# Editing a Nanobody Against a Hymenobacter ATP-Grasp Domain-Containing Protein

The target is an ATP-grasp domain-containing protein from Hymenobacter, possibly a single domain of it.

Target sequence: MPDELLFVRQYVPLTADSERRFFVVAGTAYGAEKTSLPTALQPVLDALKPRLFYSLDVALTQAGVPVVVEVGDGQVSDLKEWTLVDFGASVLRSLAAVT

Starting nanobody, with residues counted sequentially along the chain: EVQLVESGGGVVQPGGSLRLSCAASGSTFSTNILAWYRQAPGKQRELVALILPGDNSDSADSVKGRFTISRVNAKDTVYLQMNSLRPEDTALYYCYMLEIDYRGPRPYWGQGTLVTVSS

Backbone model:
Amino acid sequence: MPDELLFVRQYVPLTADSERRFFVVAGTAYGAEKTSLPTALQPVLDALKPRLFYSLDVALTQAGVPVVVEVGDGQVSDLKEWTLVDFGASVLRSLAAVT
Amino acid sequence: EVQLVESGGGVVQPGGSLRLSCAASGSTFSTNILAWYRQAPGKQRELVALILPGDNSDSADSVKGRFTISRVNAKDTVYLQMNSLRPEDTALYYCYMLEIDYRGPRPYWGQGTLVTVSS
């Protein structure tokens, strides 16, 4: 983990239980229960565009501003708030379509 | 080279049972996600069941209680037990395997096995 992520968490108070995991497939972000990635985070997707598959953990500041708290390698063994069926119906299906 | 070979499809009467098998080769099976999808004529391919490494599994609401996914890592094989079959279960059933490692995701599809439920 880069040290910058640690310092961001220390200086920006987050809203408890607001963290959500998004999976990004070929530039398209998927949230559990069809939740959309906040549009303010589009620059993060643009910066990571060469990566075919990854995860973003997004939380809200206490002012309601979305921030990325982690960029993951898409470890699917920890789906966080996702159900298996929702993940299979959206993320896995999308991965199959881009190969 | 990774290959997925489905078997076990056929014609069965309503209320009957079938067991689908999908044998994988060319992959480290135990660390992969396995799933079954199906596609009826004129419909979109839909998830039927999914199983993670470590055997956490679930089935789609439309088949929950009737279809169960399982895997036997020693045989590199994933199964779909289909009970209480209905005419609306008629479809091509596809095995799906997802490998993820440091080079990214690599999904694979089988060719499909046909299940026909009719009297």

The structures here are computed, not measured, and so is every effect on binding, each being a judgment drawn from how a structure prediction model scored the modelled interface.

1. The first edit is isoleucine in place of Asp58, in the binder's second antigen-binding loop (CDR2). This variant is predicted to be a much weaker binder than the starting design, which therefore remains the current lead. In the lead, Asp58 lies against Leu84 and Val85, two hydrophobic residues in a helix of the target. Isoleucine might be expected to suit such neighbors better than an acid does, yet the model no longer settles on a dependable placement for the side chain, so no new contacts can be read. The old contacts alone do not explain so large a drop. One inference is that the negative charge of Asp58 matters in a way the contact list does not show.

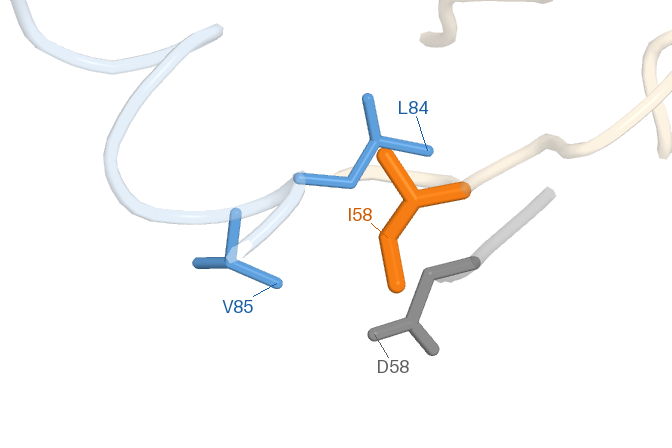
Close-up of isoleucine in place of Asp58, with the old side chain in gray, the new one in orange, and the target's Leu84 and Val85 in blue. In every panel, a dashed line is a polar contact in that particular model; the text counts only contacts that most of the models share.

2. The next edit is asparagine in place of Leu50, also in CDR2. Against the target, this variant is predicted to perform worse than the current lead, which stays unchanged. Leu50 packs against the target's Leu84 and Leu92, so a hydrophobic side chain meets two others from the target's helical surface. With asparagine there, the modelled interface loses its certainty and offers no reliable contacts to compare. The likely reason is polarity: an amide group is a poor substitute for a hydrocarbon side chain between leucines.

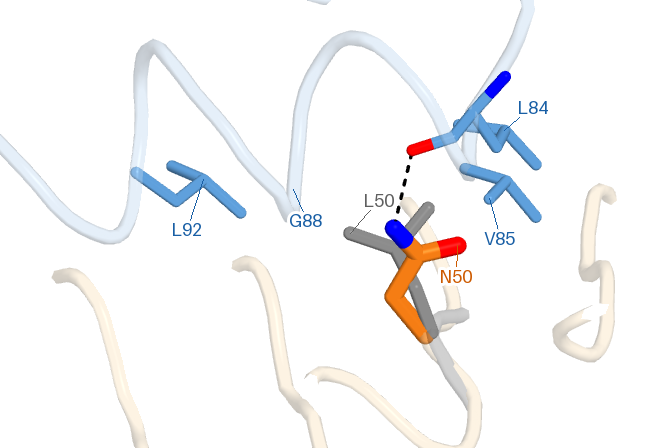
Close-up of asparagine in place of Leu50, with the target's Leu84, Val85, Gly88 and Leu92.

3. Here the edit is tryptophan in place of Ile33, in the first antigen-binding loop (CDR1). It yields a binder that, compared to the current lead, is predicted to grip the target about as firmly, and the lead is kept. Ile33 packs against Val76, Phe87 and Leu92 of the target. Tryptophan keeps all three contacts and adds Phe53. Elsewhere, the binder's Ile100 gains a backbone hydrogen bond to the target's Gln75 and packs against it, while Asn56 loses its contact with Leu84 and Tyr96 loses its contact with Ala96. The even result may reflect these gains and losses offsetting one another. Both side chains are largely hydrophobic, which fits a pocket that accepts either.

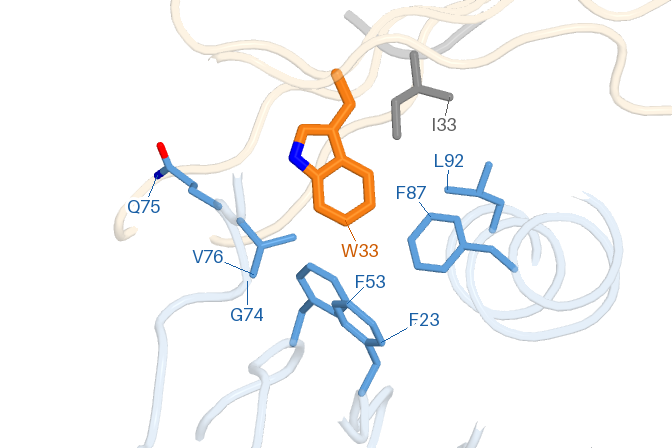
Close-up of tryptophan in place of Ile33, with the target's Phe23, Phe53, Gly74, Gln75, Val76, Phe87 and Leu92.

4. This edit places glutamine in place of Pro105, in the long third loop (CDR3). Following it, the binder is expected to bind the target more weakly, so the current lead carries on without it. Pro105 packs against Leu52, Phe53 and Leu95, a hydrophobic patch formed by a loop, a strand and a helix of the target. The glutamine side chain has no trustworthy position in the model. A reasonable inference is that a polar amide gives up the hydrophobic contact that proline supplies.

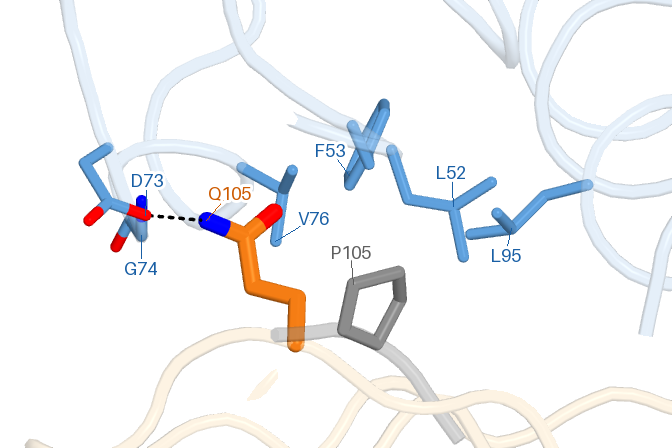
Close-up of glutamine in place of Pro105, with the target's Leu52, Phe53, Asp73, Gly74, Val76 and Leu95.

5. The same position is edited again, now with aspartate in place of Pro105. In the model, this edit appears to compromise binding, and the current lead is retained. The contacts at stake are again those with the target's Leu52, Phe53 and Leu95, and again the model gives no firm placement from which to read replacements. Aspartate is charged as well as polar, and a charge is probably costly to bury against leucine and phenylalanine.

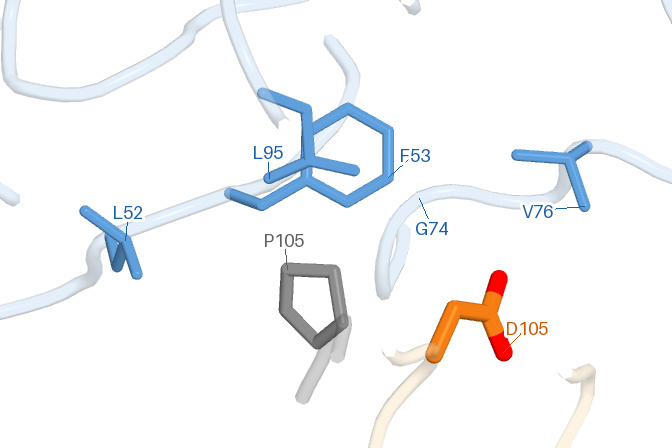
Close-up of aspartate in place of Pro105, with the target's Leu52, Phe53, Gly74, Val76 and Leu95.

6. Back in CDR1, the edit is arginine in place of Ile33. The arginine variant is predicted to be a weaker binder than the current lead, which does not change. Ile33 sits among the target's Val76, Phe87 and Leu92, and arginine finds no well-defined place there in the model. Tryptophan at this position keeps the same neighbors and leaves predicted binding level, so added size by itself is not the obvious problem. The positive charge of arginine, set among hydrophobic side chains, is the likelier one.

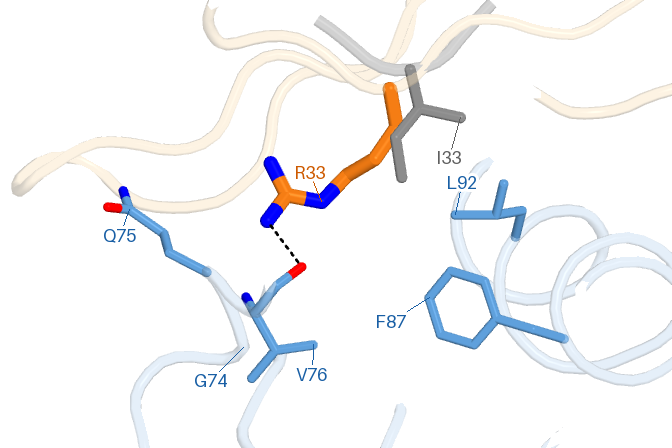
Close-up of arginine in place of Ile33, with the target's Gly74, Gln75, Val76, Phe87 and Leu92.

7. Position 58 in CDR2 returns with phenylalanine in place of Asp58. Against the target, this variant is predicted to perform far worse than the current lead, which is kept. Asp58 touches Leu84 and Val85, and a large aromatic ring could in principle cover both. Instead the modelled interface becomes uncertain, as it does with isoleucine. The two replacements differ in size and shape, but both are hydrophobic and both remove the negative charge. That shared change is the simplest inference, though the listed contacts do not show what the charge does.

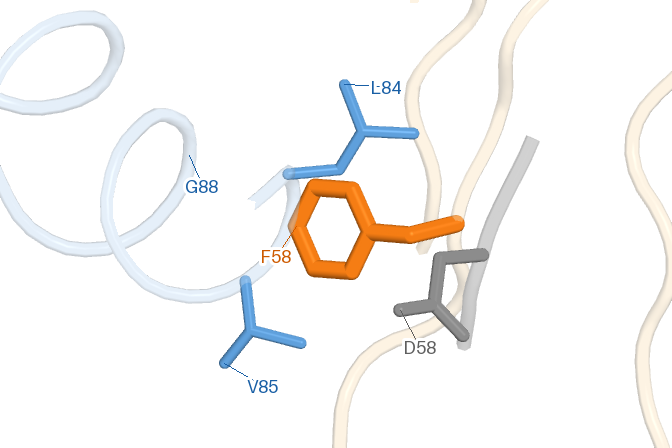
Close-up of phenylalanine in place of Asp58, with the target's Leu84, Val85 and Gly88.

8. The edit here is asparagine in place of Tyr96, in CDR3. It yields a binder that, compared to the current lead, is predicted to grip the target less firmly, and the lead stands. Tyr96 does two jobs: its side chain hydrogen-bonds to the backbone of the target's Leu92, and it packs against Leu92 and Ala96. Asparagine can also form hydrogen bonds, but it is smaller and has no aromatic ring. The model does not place it confidently, so the fate of the hydrogen bond is unknown. Loss of the ring's hydrophobic surface is a plausible cause.

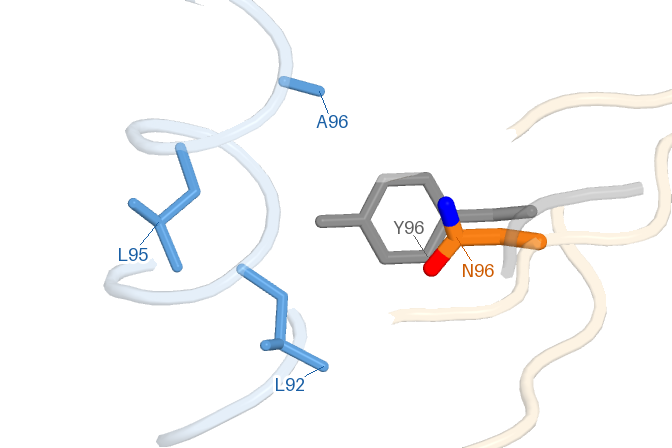
Close-up of asparagine in place of Tyr96, with the target's Leu92, Leu95 and Ala96.

9. In CDR2, the edit is isoleucine in place of Asn56. Following it, the binder is predicted to bind the target about as strongly as before, and the current lead keeps its asparagine. Asn56 packs against the target's Leu84, and isoleucine does the same. With one contact before and the same one after, the level result is unsurprising. This position seems to tolerate the swap from a polar to a hydrophobic side chain.

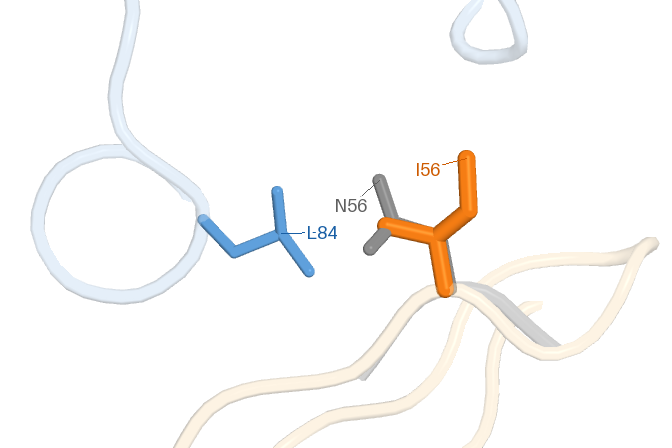
Close-up of isoleucine in place of Asn56, with the target's Leu84.

10. Position 105 in CDR3 is edited once more, with glycine in place of Pro105. By prediction, this edit appears to compromise binding, and the current lead is unchanged. Glycine brings neither charge nor a polar side chain to the patch of Leu52, Phe53 and Leu95; it brings no side chain at all. The model again lacks a confident interface. Glutamine, aspartate and glycine share one feature, the absence of proline's compact hydrophobic surface, and that is the inference that fits all three.

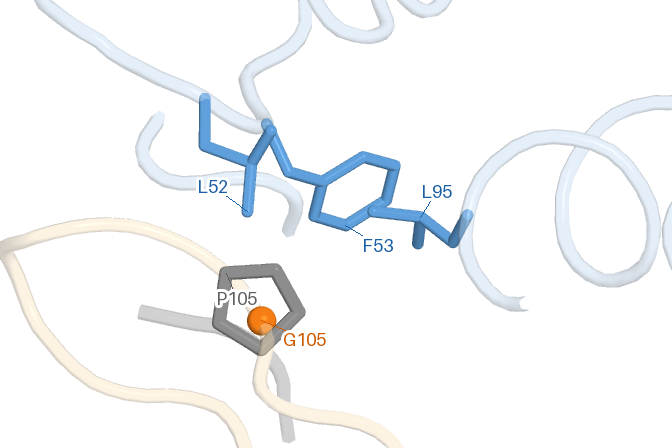
Close-up of glycine in place of Pro105, with the target's Leu52, Phe53 and Leu95.

11. Position 50 in CDR2 now receives isoleucine in place of Leu50. The isoleucine variant is predicted to be a stronger binder than the current lead, and it becomes the new lead. Leu50 packs against the target's Leu84 and Leu92, and Ile50 packs against the same two residues. The contacts therefore do not explain the gain. Isoleucine and leucine are equally sized hydrocarbon side chains that branch at different points, so a subtle difference in fit is possible, but the model gives no direct sign of it.

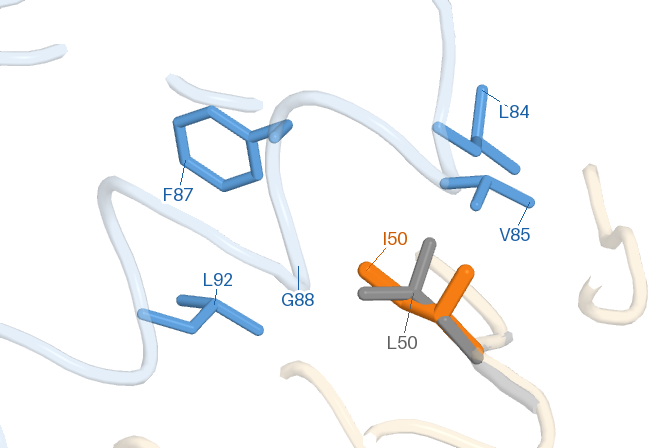
Close-up of isoleucine in place of Leu50, with the target's Leu84, Val85, Phe87, Gly88 and Leu92.

12. With Ile50 in place, the next edit is methionine in place of Leu52, two residues along in CDR2. Against the target, this variant is predicted to perform better than the current lead, so methionine is carried forward alongside Ile50. Leu52 packs against Leu84 in that lead; Met52 keeps this contact and also reaches Val76, in a loop of the target. Methionine is a longer, unbranched hydrophobic side chain, and the extra contact is a likely source of the predicted gain.

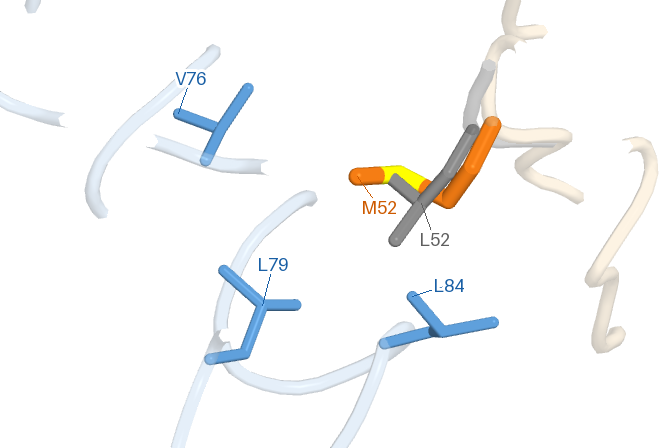
Close-up of methionine in place of Leu52, with the target's Val76, Leu79 and Leu84.

13. Three edits are made together in CDR2: methionine in place of Ile50, leucine in place of Asn56 and valine in place of Asp58. The combination yields a binder that, compared to the current lead, is predicted to grip the target far less firmly, and none of the three is kept. In the lead, Ile50 packs against Leu84 and Leu92, Asn56 against Leu84, and Asp58 against Leu84 and Val85. None of the replacements has a dependable modelled position. Losing Asp58 is a plausible contributor, because isoleucine and phenylalanine there each go with a large predicted loss, but nothing here separates the three edits.

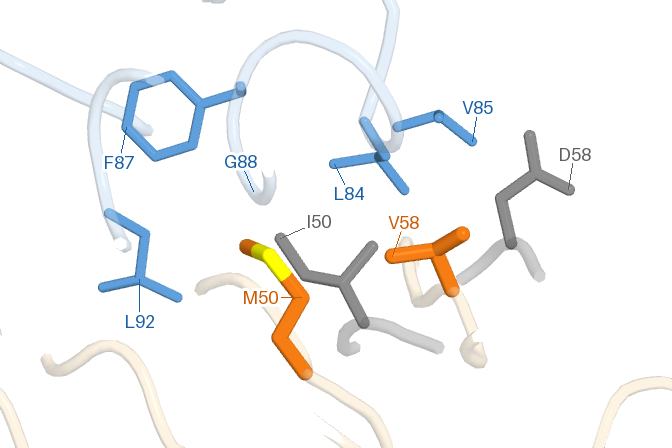
Close-up of methionine in place of Ile50 and valine in place of Asp58, with the target's Leu84, Val85, Phe87, Gly88 and Leu92.

14. The edit moves to CDR1, with asparagine in place of Thr28. Following it, the binder is predicted to bind the target about as strongly as before, and the current lead stays as it is. Thr28 makes no steady contact with the target, and neither does Asn28. Both side chains are small to medium in size, polar and uncharged, so a level result is what the contacts suggest.

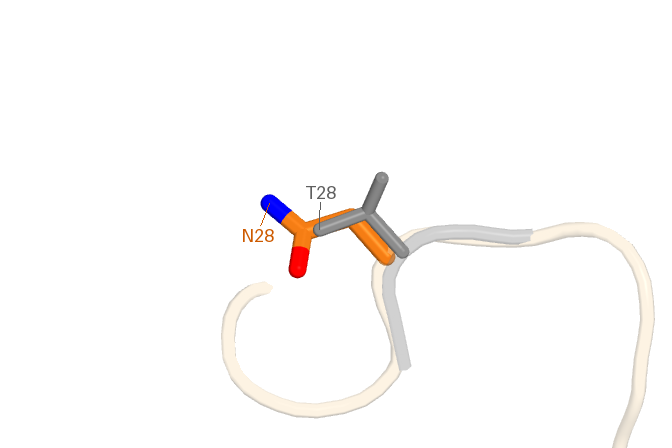
Close-up of asparagine in place of Thr28, with no target residue near enough to be drawn.

15. Another set of three follows: asparagine in place of Thr28, aspartate in place of Asn56 and threonine in place of Pro107, the last in CDR3. Together they appear, in the model, to boost binding, and all three join Ile50 and Met52 in the new lead. Asn28 still makes no steady contact, and Asp56 packs against Leu84 just as Asn56 does. The clearest local change is at 107. Proline packs against the target's Ala96 and Thr99, whereas threonine packs against Leu95 and Ala96 and hydrogen-bonds to Thr99. Elsewhere Ile100 gains contact with Phe53 and Pro105 with Leu52, while Ile33 loses Leu92. Asparagine at 28 is predicted neutral on its own, which points toward the other two edits, but their shares cannot be divided.

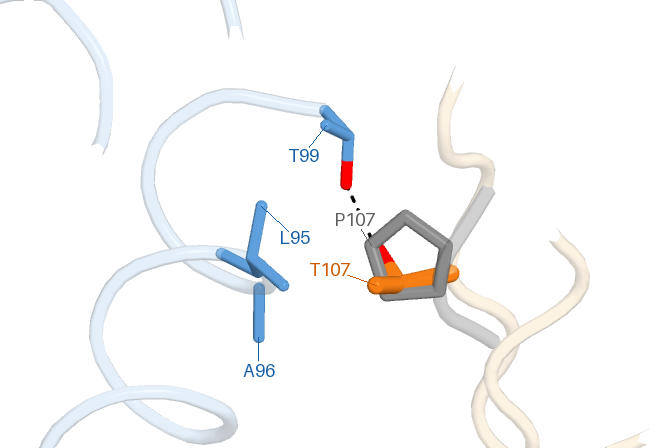
Close-up of threonine in place of Pro107, with the target's Leu95, Ala96 and Thr99.

16. The edit is leucine in place of Asp58, in CDR2. The leucine variant is predicted to be a much weaker binder than the current lead, which keeps its aspartate. The contacts with Leu84 and Val85 give way to an interface the model cannot place with confidence. Like the isoleucine and phenylalanine tried here, leucine is hydrophobic and uncharged, so the inference that the acid itself matters still holds. How it helps remains unseen.

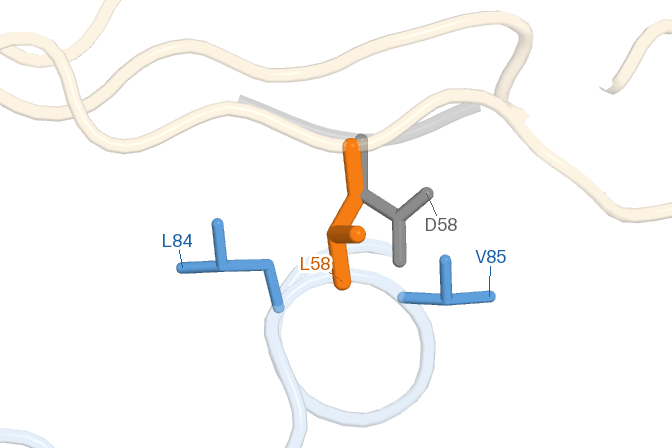
Close-up of leucine in place of Asp58, with the target's Leu84 and Val85.

17. The edit is lysine in place of Thr107, in CDR3. Against the target, this variant is predicted to perform far worse than the current lead, which keeps its threonine. Here the modelled contacts can be read. Lysine still packs against Leu95 and Ala96, adds Val98, and its side chain hydrogen-bonds to the backbone of Val98, but the hydrogen bond to Thr99 is gone. Elsewhere Tyr37 gains contact with Arg93, Tyr96 with Ala96 and Leu98 with Leu92, while Tyr96 loses its hydrogen bond to the backbone of Leu92. Two lost hydrogen bonds may contribute, yet the contacts gained are more numerous, so the contacts do not fully account for so large a predicted drop.

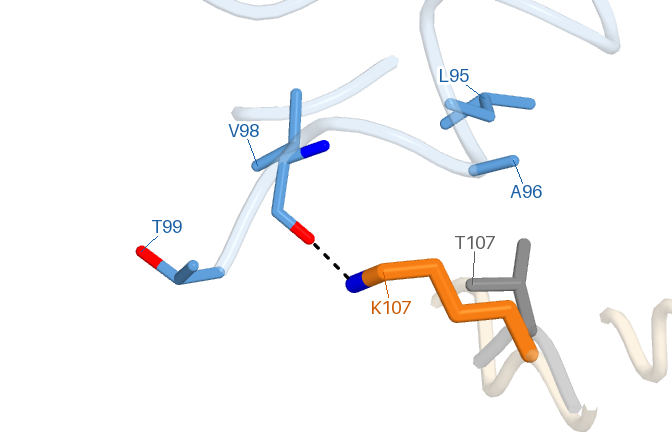
Close-up of lysine in place of Thr107, with the target's Leu95, Ala96, Val98 and Thr99.

The best design overall is the lead from the fifteenth variant. It differs from the starting nanobody by asparagine at 28, isoleucine at 50, methionine at 52, aspartate at 56 and threonine at 107, and it is predicted to bind far more strongly than the start.

Final nanobody sequence: EVQLVESGGGVVQPGGSLRLSCAASGSNFSTNILAWYRQAPGKQRELVAIIMPGDDSDSADSVKGRFTISRVNAKDTVYLQMNSLRPEDTALYYCYMLEIDYRGPRTYWGQGTLVTVSS

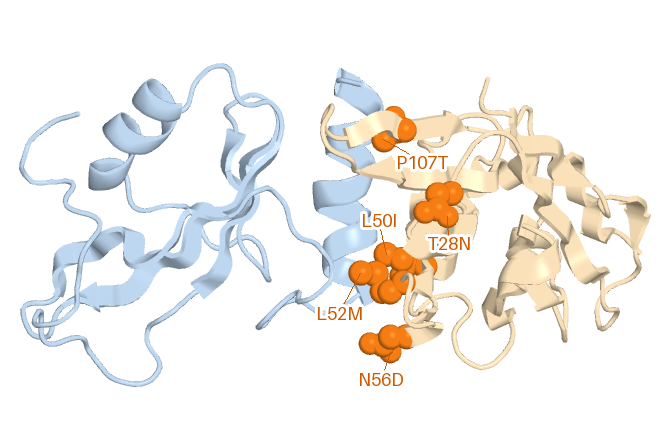
The whole final complex, with the target in pale blue, the binder in pale orange, and the side chains that differ from the start as orange spheres.

What this target wants from a binder, as far as the predictions go, is a hydrophobic surface with a few well-placed polar groups. The target offers Leu84, Val85, Leu92, Leu95 and Ala96 from its helices, with Phe53, Val76 and Thr99 nearby.

In CDR2, the predictions favor a hydrophobic side chain at 50, with isoleucine ahead of leucine and asparagine disfavored. They favor methionine over leucine at 52. Position 56 is more forgiving: isoleucine matches asparagine, and aspartate sits in the best design, though its own effect is not isolated. Aspartate at 58 is the one to keep. Three hydrophobic replacements each bring a large predicted loss, and a fourth, valine, does so in company with other edits.

In CDR1, position 33 suits a hydrophobic side chain, either isoleucine or tryptophan, and arginine is best avoided. Position 28 has little predicted influence.

In CDR3, the predictions favor proline at 105 over polar, charged or absent side chains, and tyrosine at 96 over asparagine. At 107, threonine is favored over lysine by a wide margin; its advantage over proline is likely but untested alone.

The broader lesson is that matching hydrophobic to hydrophobic is a good first guess here, not a rule. Asp58 lies beside leucine and valine, and the predictions still favor the acid.